# Designing a minibinder for a sigma-70 factor

The target is a sigma-70 family RNA polymerase sigma factor from Actinomycetes.

Target sequence: MSEPVNERLRELLAQCAEGNQDAFRALYDHLAPVVFGVALRVLRDRSLAEETAQEVLLTVWRTADRFDPARGSVLGWASTMSHRRAVDVVRSVQSQRRRDHAEGVRSAVPVAAEVEEMVVMGDDAAAVRRCLEGLSTPEREAVQLAYYQGRSYREVAQESGTPEGTVKSRIRTALKRLAACLGVRR

Starting binder: MSELAERLESLFYAFFRGDGKTPEELRRIRRELKDLFLEFAATSSDDDEVEEYMFFFFSLYLPPF

The predicted pose of the binder on its target:
């Protein structure tokens, strides 16, 4: 268990915001496997995930001064950025790049082969899909916009014509229902 | 609640880093992550905190596009 990792990442990001390039090198080494893995889960294409991860990490550098530690963690911030960027990439290349398929280019991003394999191959996808079908229509729509289309709660509220507080409660209720359906304790 | 969040982050970080872990250890961490996140989502009172960690769960467990 590595409790200091959160504090270390915050320190490195603060130094990045001050322009410290050595801190960015260290932060990159910590974050790259996570950012790549999150992108790979969405893209299922190593070459696209590598490109996405590099773009996200450069954005982390360029926007380091915008991180708000009161709102969350560096890891959460970077992971969300990776997910949302990967969603945008899927939508922009979905009809063209998928026909061109991945080239299998090896990445400089250091990710353990066992982790990459688990991200691509295995999960509880069928069980999760069944549980998603058990949500109410508004709950499922909120999850669709937030996760599958990469929208923030505010954006979901705008697109659905619903108060932001209602969106937050729908997402929270949806997650509670998913937890119950998936069996929090097995 | 912040204890659950710290636990979640540590496991999420360890999983993707993979440093020296066997496939069985990684599968165990992934299962623990699912259970811990679902507990966090069910019990947290802070909607902004839940939104922040939603993508950890979704990145591992919801079906891809």
């Amino acid at each position: 268990m590595s409790e200091p990792v959160n504090e270390r990442l915050r320190e490195l990001l603060a130094q990045c915001a001050e322009g410290n390039q050595d801190a960015f090198r260290a932060l990159y080494d910590h974050l790259a496997p996570v950012v790549f893995g999150v992108a790979l889960r969405v893209l299922r294409d190593r070459s696209l995930a590598e490109e996405t991860a590099q773009e996200v990490l450069l954005t982390v550098w360029r926007t380091a001064d915008r991180f708000d530690p009161a709102r969350g963690s560096v890891l959460g911030w970077a992971s969300t950025m990776s997910h949302r960027r990967a969603v945008d990439v899927v939508r922009s290349v979905q009809s063209q790049r998928r026909r061109d398929h991945a080239e299998g280019v090896r990445s400089a991003v250091p990710v353990a082969a066992e982790v990459e394999e688990m991200v691509v191959m295995g999960d509880d996808a069928a069980a999760v899909r069944r549980c998603l079908e058990g949500l109410s229509t508004p709950e499922r729509e909120a999850v669709q916009l937030a996760y599958y289309q990469g929208r923030s709660y505010r954006e979901v509220a705008q697109e659905s014509g619903t108060p932001e507080g209602t969106v937050k409660s729908r997402i929270r209720t949806a997650l509670k229902r998913l937890a119950a359906c998936l069996g929090v304790r097995r | 609640m912040s204890e659950l969040a710290e636990r979640l982050e540590s496991l999420f970080y360890a999983f993707f880093r993979g440093d020296g872990k066997t496939p069985e250890e990684l599968r165990r961490i992934r299962r623990e992550l699912k259970d811990l996140f679902l507990e966090f989502a069910a019990t947290s009172s802070d909607d902004d905190e839940v939104e922040e960690y939603m993508f950890f769960f979704f990145s591992l467990y919801l079906p891809p596009f």

All structures and effects described here are predictions from a structural model, plausible but untested by experiment.

## The binder's helices

The first mutant combines L38F and F58L, and predicted affinity is about the same. In binder helix 2, F38 extends leucine's contacts with target A179 and V184 to L175, L178 and L182. In helix 3, L58 loses target L175 and a backbone hydrogen bond to Y147. Gain and loss may cancel, and neither mutation is kept.

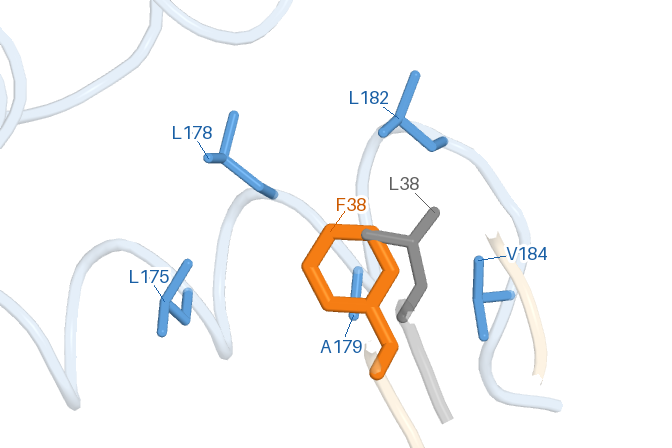
L38F, with the old side chain gray, the new one orange, and target L175, L178, A179, L182 and V184 blue. These views use one predicted model apiece and draw its polar contacts as dashes; some don't hold up in repeat predictions, and the text doesn't count them.

F16A, P23E and F55R together are expected to reduce affinity sharply. In helix 1, A16 only grazes target V34 and G37, where phenylalanine rested, and E23 loses proline's contact with target E114. R55 leaves target T80, H83 and R84 and brings its positive charge near R71. The binder shifts, making the causes hard to separate.

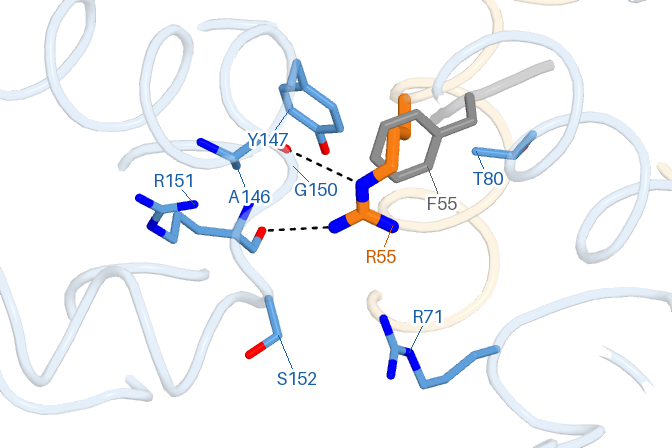
F55R with target R71, T80, A146, Y147 and R151.

With E49L and F56L, predicted affinity is higher. In helix 3, L49 brushes target S73, whereas glutamate had no lasting partner. L56 keeps target S79 but gives up L75 and G76. These contacts do not readily explain the gain, but this mutant becomes the best design so far.

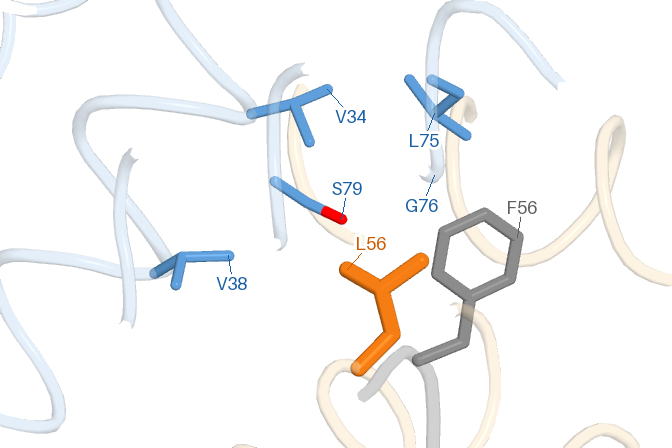
F56L with target V34, V38, L75, G76 and S79.

Adding D47S and L56R has a strongly negative predicted effect. S47 touches target Y153 and K168 but cannot retain aspartate's salt bridge to R172. R56 still meets target S79, now placing a charge where leucine was nonpolar. Either change could be costly, and both are dropped.

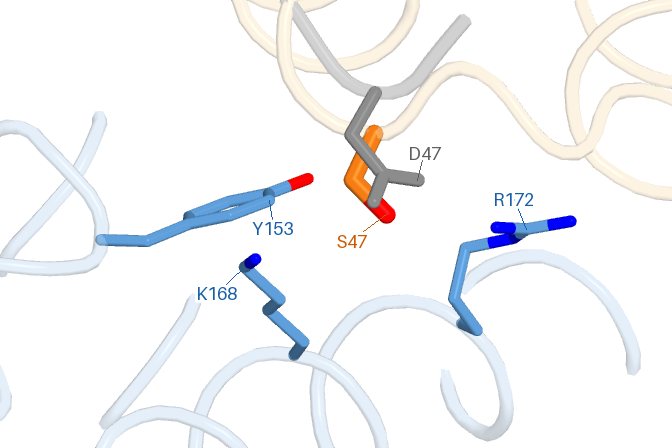
D47S with target Y153, K168 and R172.

L38F returns with E52Q, and the pair is expected to enhance affinity. The larger F38 adds target L182 to the hydrophobic patch that leucine covers in this background. Q52 stays against target G76 and gains hydrogen bonds to the backbone of R71 and S73, which its amide, unlike a carboxylate, can donate. Both mutations enter the best design so far.

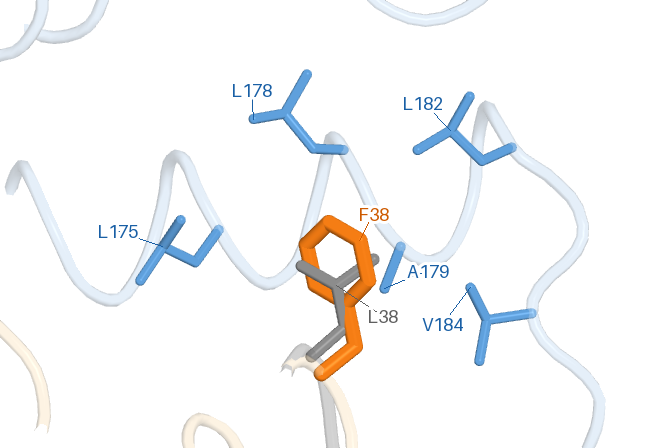
L38F with target L175, L178, A179, L182 and V184.

## Helices 1 and 3 and the C-terminal tail

For E51H with F65D, predicted affinity is lower. In helix 3, H51 gains target A146, S152 and R151 but forfeits the salt bridge to R84. At the binder's tip, phenylalanine lay against target V42, V87, V90, Y147 and Y148, while D65 retains only Y148. Neither loss can be singled out as the cause.

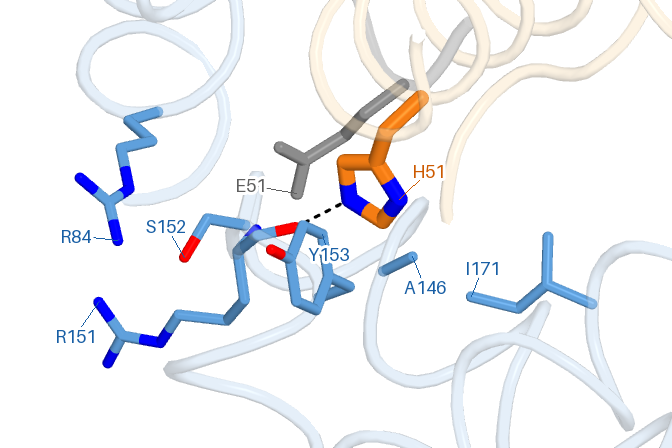
E51H with target R84, A146, R151, S152 and Y153.

The predicted effect of E9D and E51P is negative. In helix 1, the shorter D9 keeps target S73 and L75 and trades V5 for N6. P51 loses the salt bridge to target R84 and the hydrogen bond to Y153. Proline may also distort helix 3, since it cannot donate a backbone hydrogen bond.

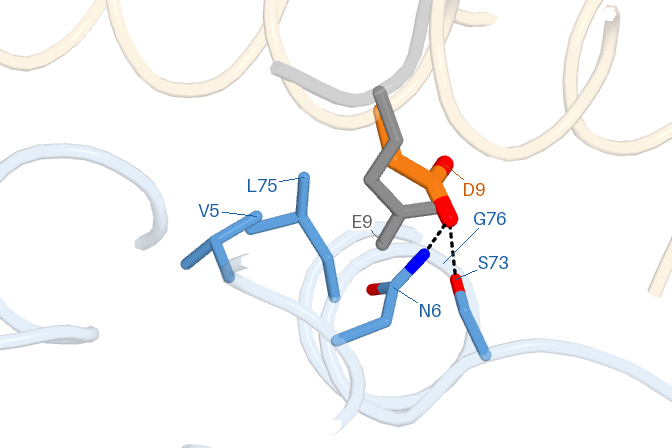
E9D with target V5, N6, S73 and L75.

Y13Q and F65L leave predicted affinity essentially unchanged. Q13 gives up tyrosine's hydrogen bond to target H30 and sits against V34 and L75. L65 keeps only target V90 and Y148. Neither aromatic ring appears indispensable, but the best design so far stays as it is.

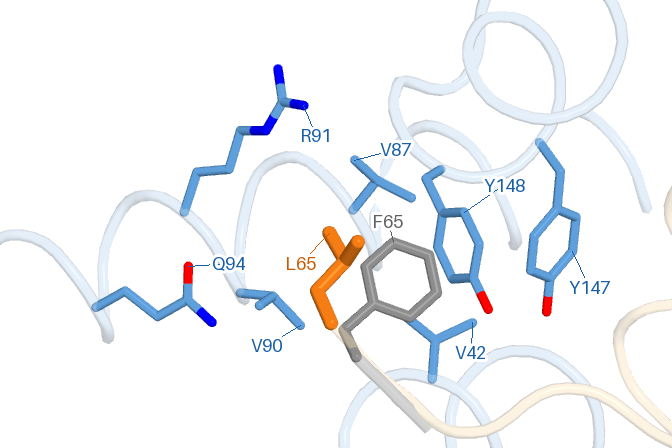
F65L with target V42, V87, V90, Y147 and Y148.

D48Q plus L60W is expected to reduce affinity. In helix 3, Q48 swaps a salt bridge with target R71 for a hydrogen bond to its backbone. W60 reaches only target R41, as leucine did. The mutant thus loses a charge pair and adds bulk without new partners, which may explain the decline.

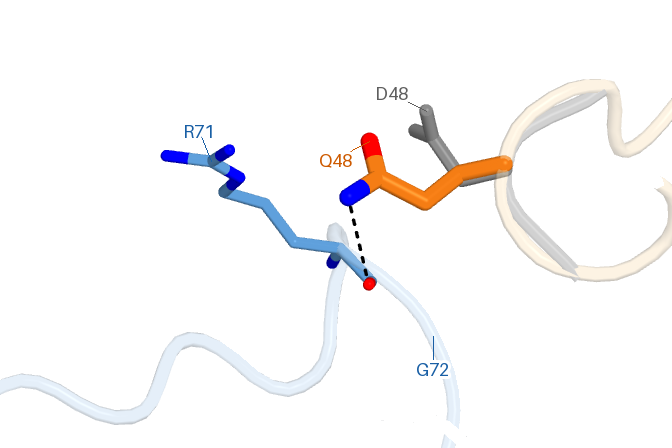
D48Q with target R71 and G72.

R17N, L62I and P64L have a roughly neutral predicted effect. N17 stays beside target P33 but loses the hydrogen bond to the D29 backbone. In the tail, I62 releases target L132 and gains a backbone hydrogen bond to Y147, while L64 moves from R44 to V42, Y147 and Y148. The exchanges may balance, and none is kept.

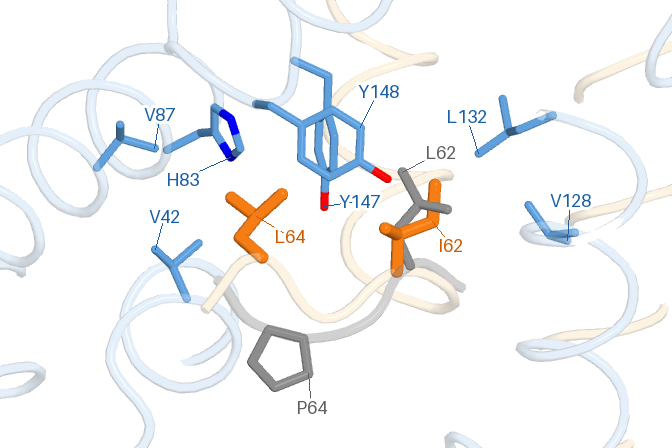
L62I and P64L with target V42, V128, L132, Y147 and Y148.

## Helices 2 and 3 and the target's C-terminal region

Reverting two positions with F38L and L49E gives lower predicted affinity. Of its hydrophobic patch on the target, L38 retains only A179, and E49 loses leucine's contact with target G72. This supports keeping the nonpolar pair F38 and L49, without showing which matters more.

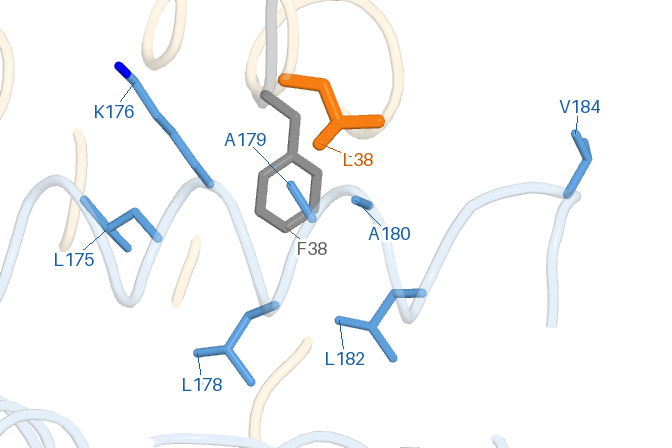
F38L with target L175, L178, A179, L182 and V184.

For A41W, F55M and Y61R, the predicted effect is negative. In helix 2, W41 adds contact with target R172 and K176, but binder F37 and F38 lose target L175, perhaps through crowding. M55 lets go of target T80 and A146. R61 forms a salt bridge with target D124 but loses V128, a reminder that a new charge pair does not guarantee a gain.

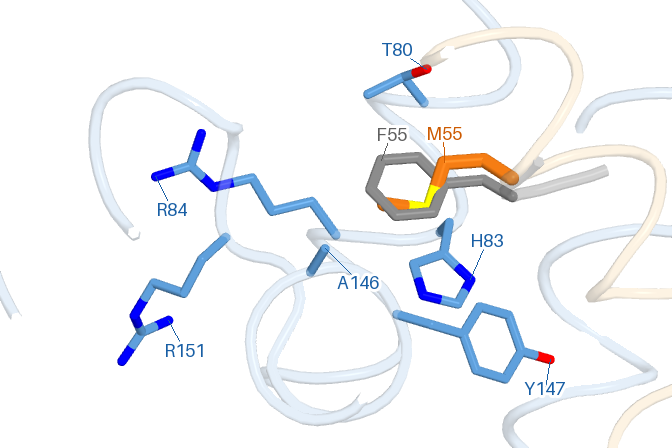
F55M with target T80, H83, A146 and Y147.

Predicted affinity is much lower with F37M and E51R. In helix 2, M37 loses phenylalanine's hold on target L175. R51 reverses the charge that paired with target R84 and turns toward Y147, G150 and S152. Binder A41 and S44 also lose their backbone hydrogen bonds to target R172, suggesting a wider disturbance.

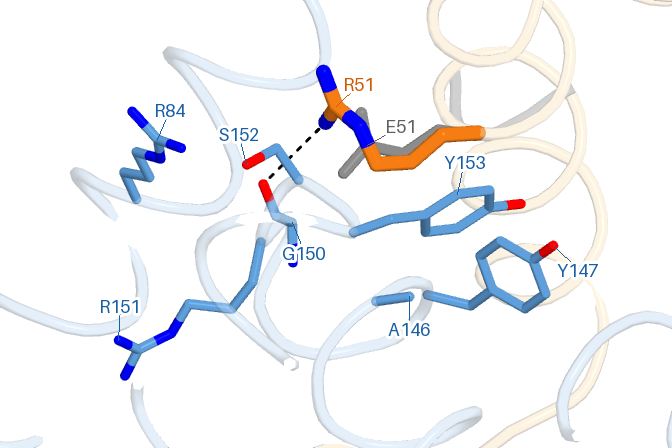
E51R with target R84, Y147, G150 and S152.

## Helix 3 and the tail around target Y147

L60Y with F65I is expected to reduce affinity. Y60 stays on target R41 and adds a backbone hydrogen bond to it. I65 touches only target V90, losing V42, V87, Y147 and Y148. As with W60, a large ring at binder position 60 finds no new partner, though its share of the decline is unknown.

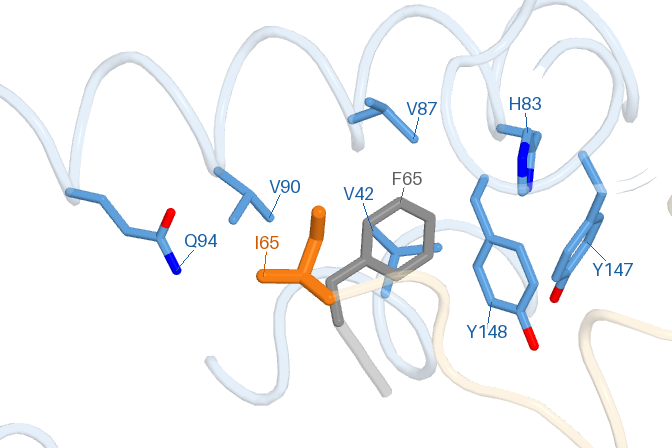
F65I with target V42, V87, V90, Y147 and Y148.

For E51F, F55I and F65Q, the predicted effect is positive. F51 gives up the salt bridge to target R84 and spreads across A146, S152, Y153 and I171, a largely nonpolar surface suited to a ring. The smaller I55 keeps target H83 and Y147 and vacates A146, possibly making room for F51. Binder D47 gains a backbone hydrogen bond to target Y153.

Q65 touches only target Y148, as D65 did, so a smaller footprint at the tip cannot alone explain the earlier declines. All three mutations join the best design so far.

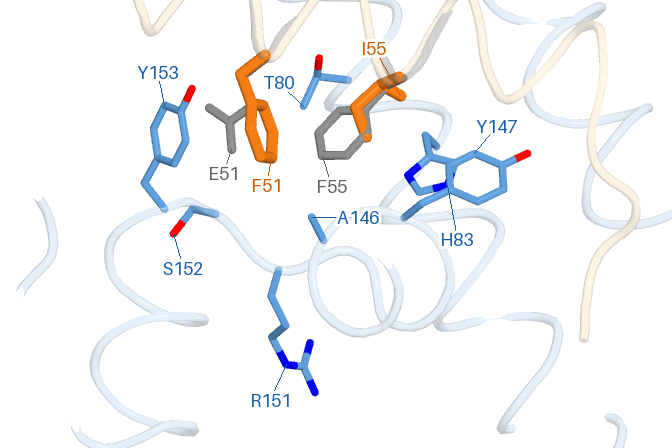
E51F and F55I with target H83, A146, Y147, S152 and Y153.

With R17K and F51H, predicted affinity hardly changes. K17 only skims target D29 and P33, losing arginine's hydrogen bond. H51 retains just target Y153, so phenylalanine's broader contacts may not be essential in this background. Neither mutation is kept.

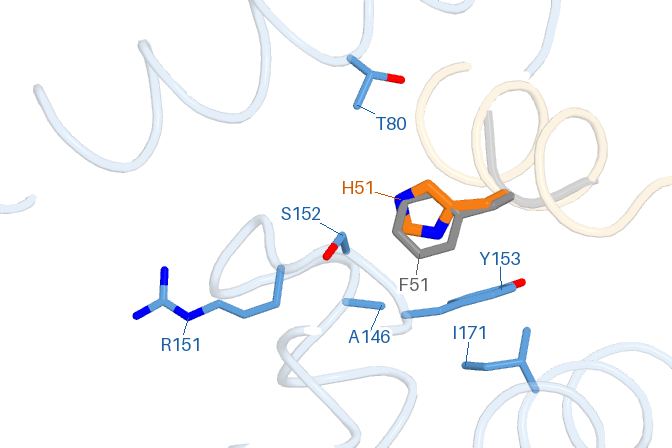
F51H with target A146, S152, Y153 and I171.

## The whole interface

The best design overall carries L38F, E49L, E51F, E52Q, F55I, F56L and F65Q. Its modelled interface is confident, and its predicted affinity is far higher than at the start.

Final binder: MSELAERLESLFYAFFRGDGKTPEELRRIRRELKDLFFEFAATSSDDDLVFQYMILFFSLYLPPQ

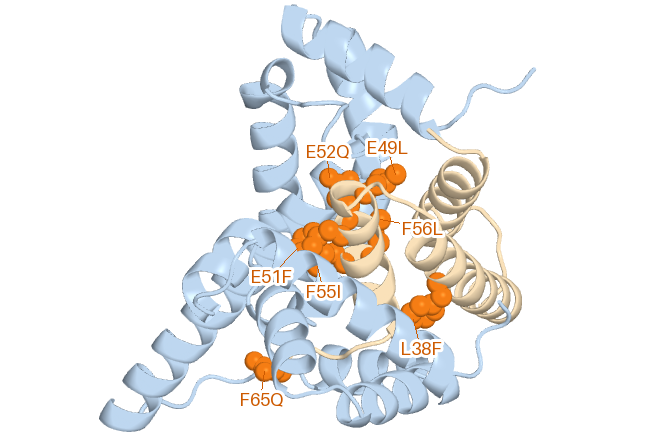
The final complex, with the target pale blue, the binder pale orange and the mutated side chains as orange spheres.

The predictions favor hydrophobic coverage of the target's C-terminal region, with binder F37 on target L175 and binder F38 across L175, L178, A179, L182 and V184. Binder F58 and L62 hold the area around target Y147, and binder F16 covers target V34, G37 and V38. In helix 3, they favor a ring at 51 beside target Y153, with aliphatic side chains at 49, 55 and 56.

Among polar contacts, they favor acids at binder 47 and 48, facing target R172 and R71, and an amide at 52 for the target backbone at R71 and S73. Binder positions 13, 17, 64 and 65 appear more tolerant.

They disfavor arginine at binder 51, 55 or 56, proline within helix 3, and large rings at 41 or 60. Because every mutant combines mutations, each of these preferences remains an inference.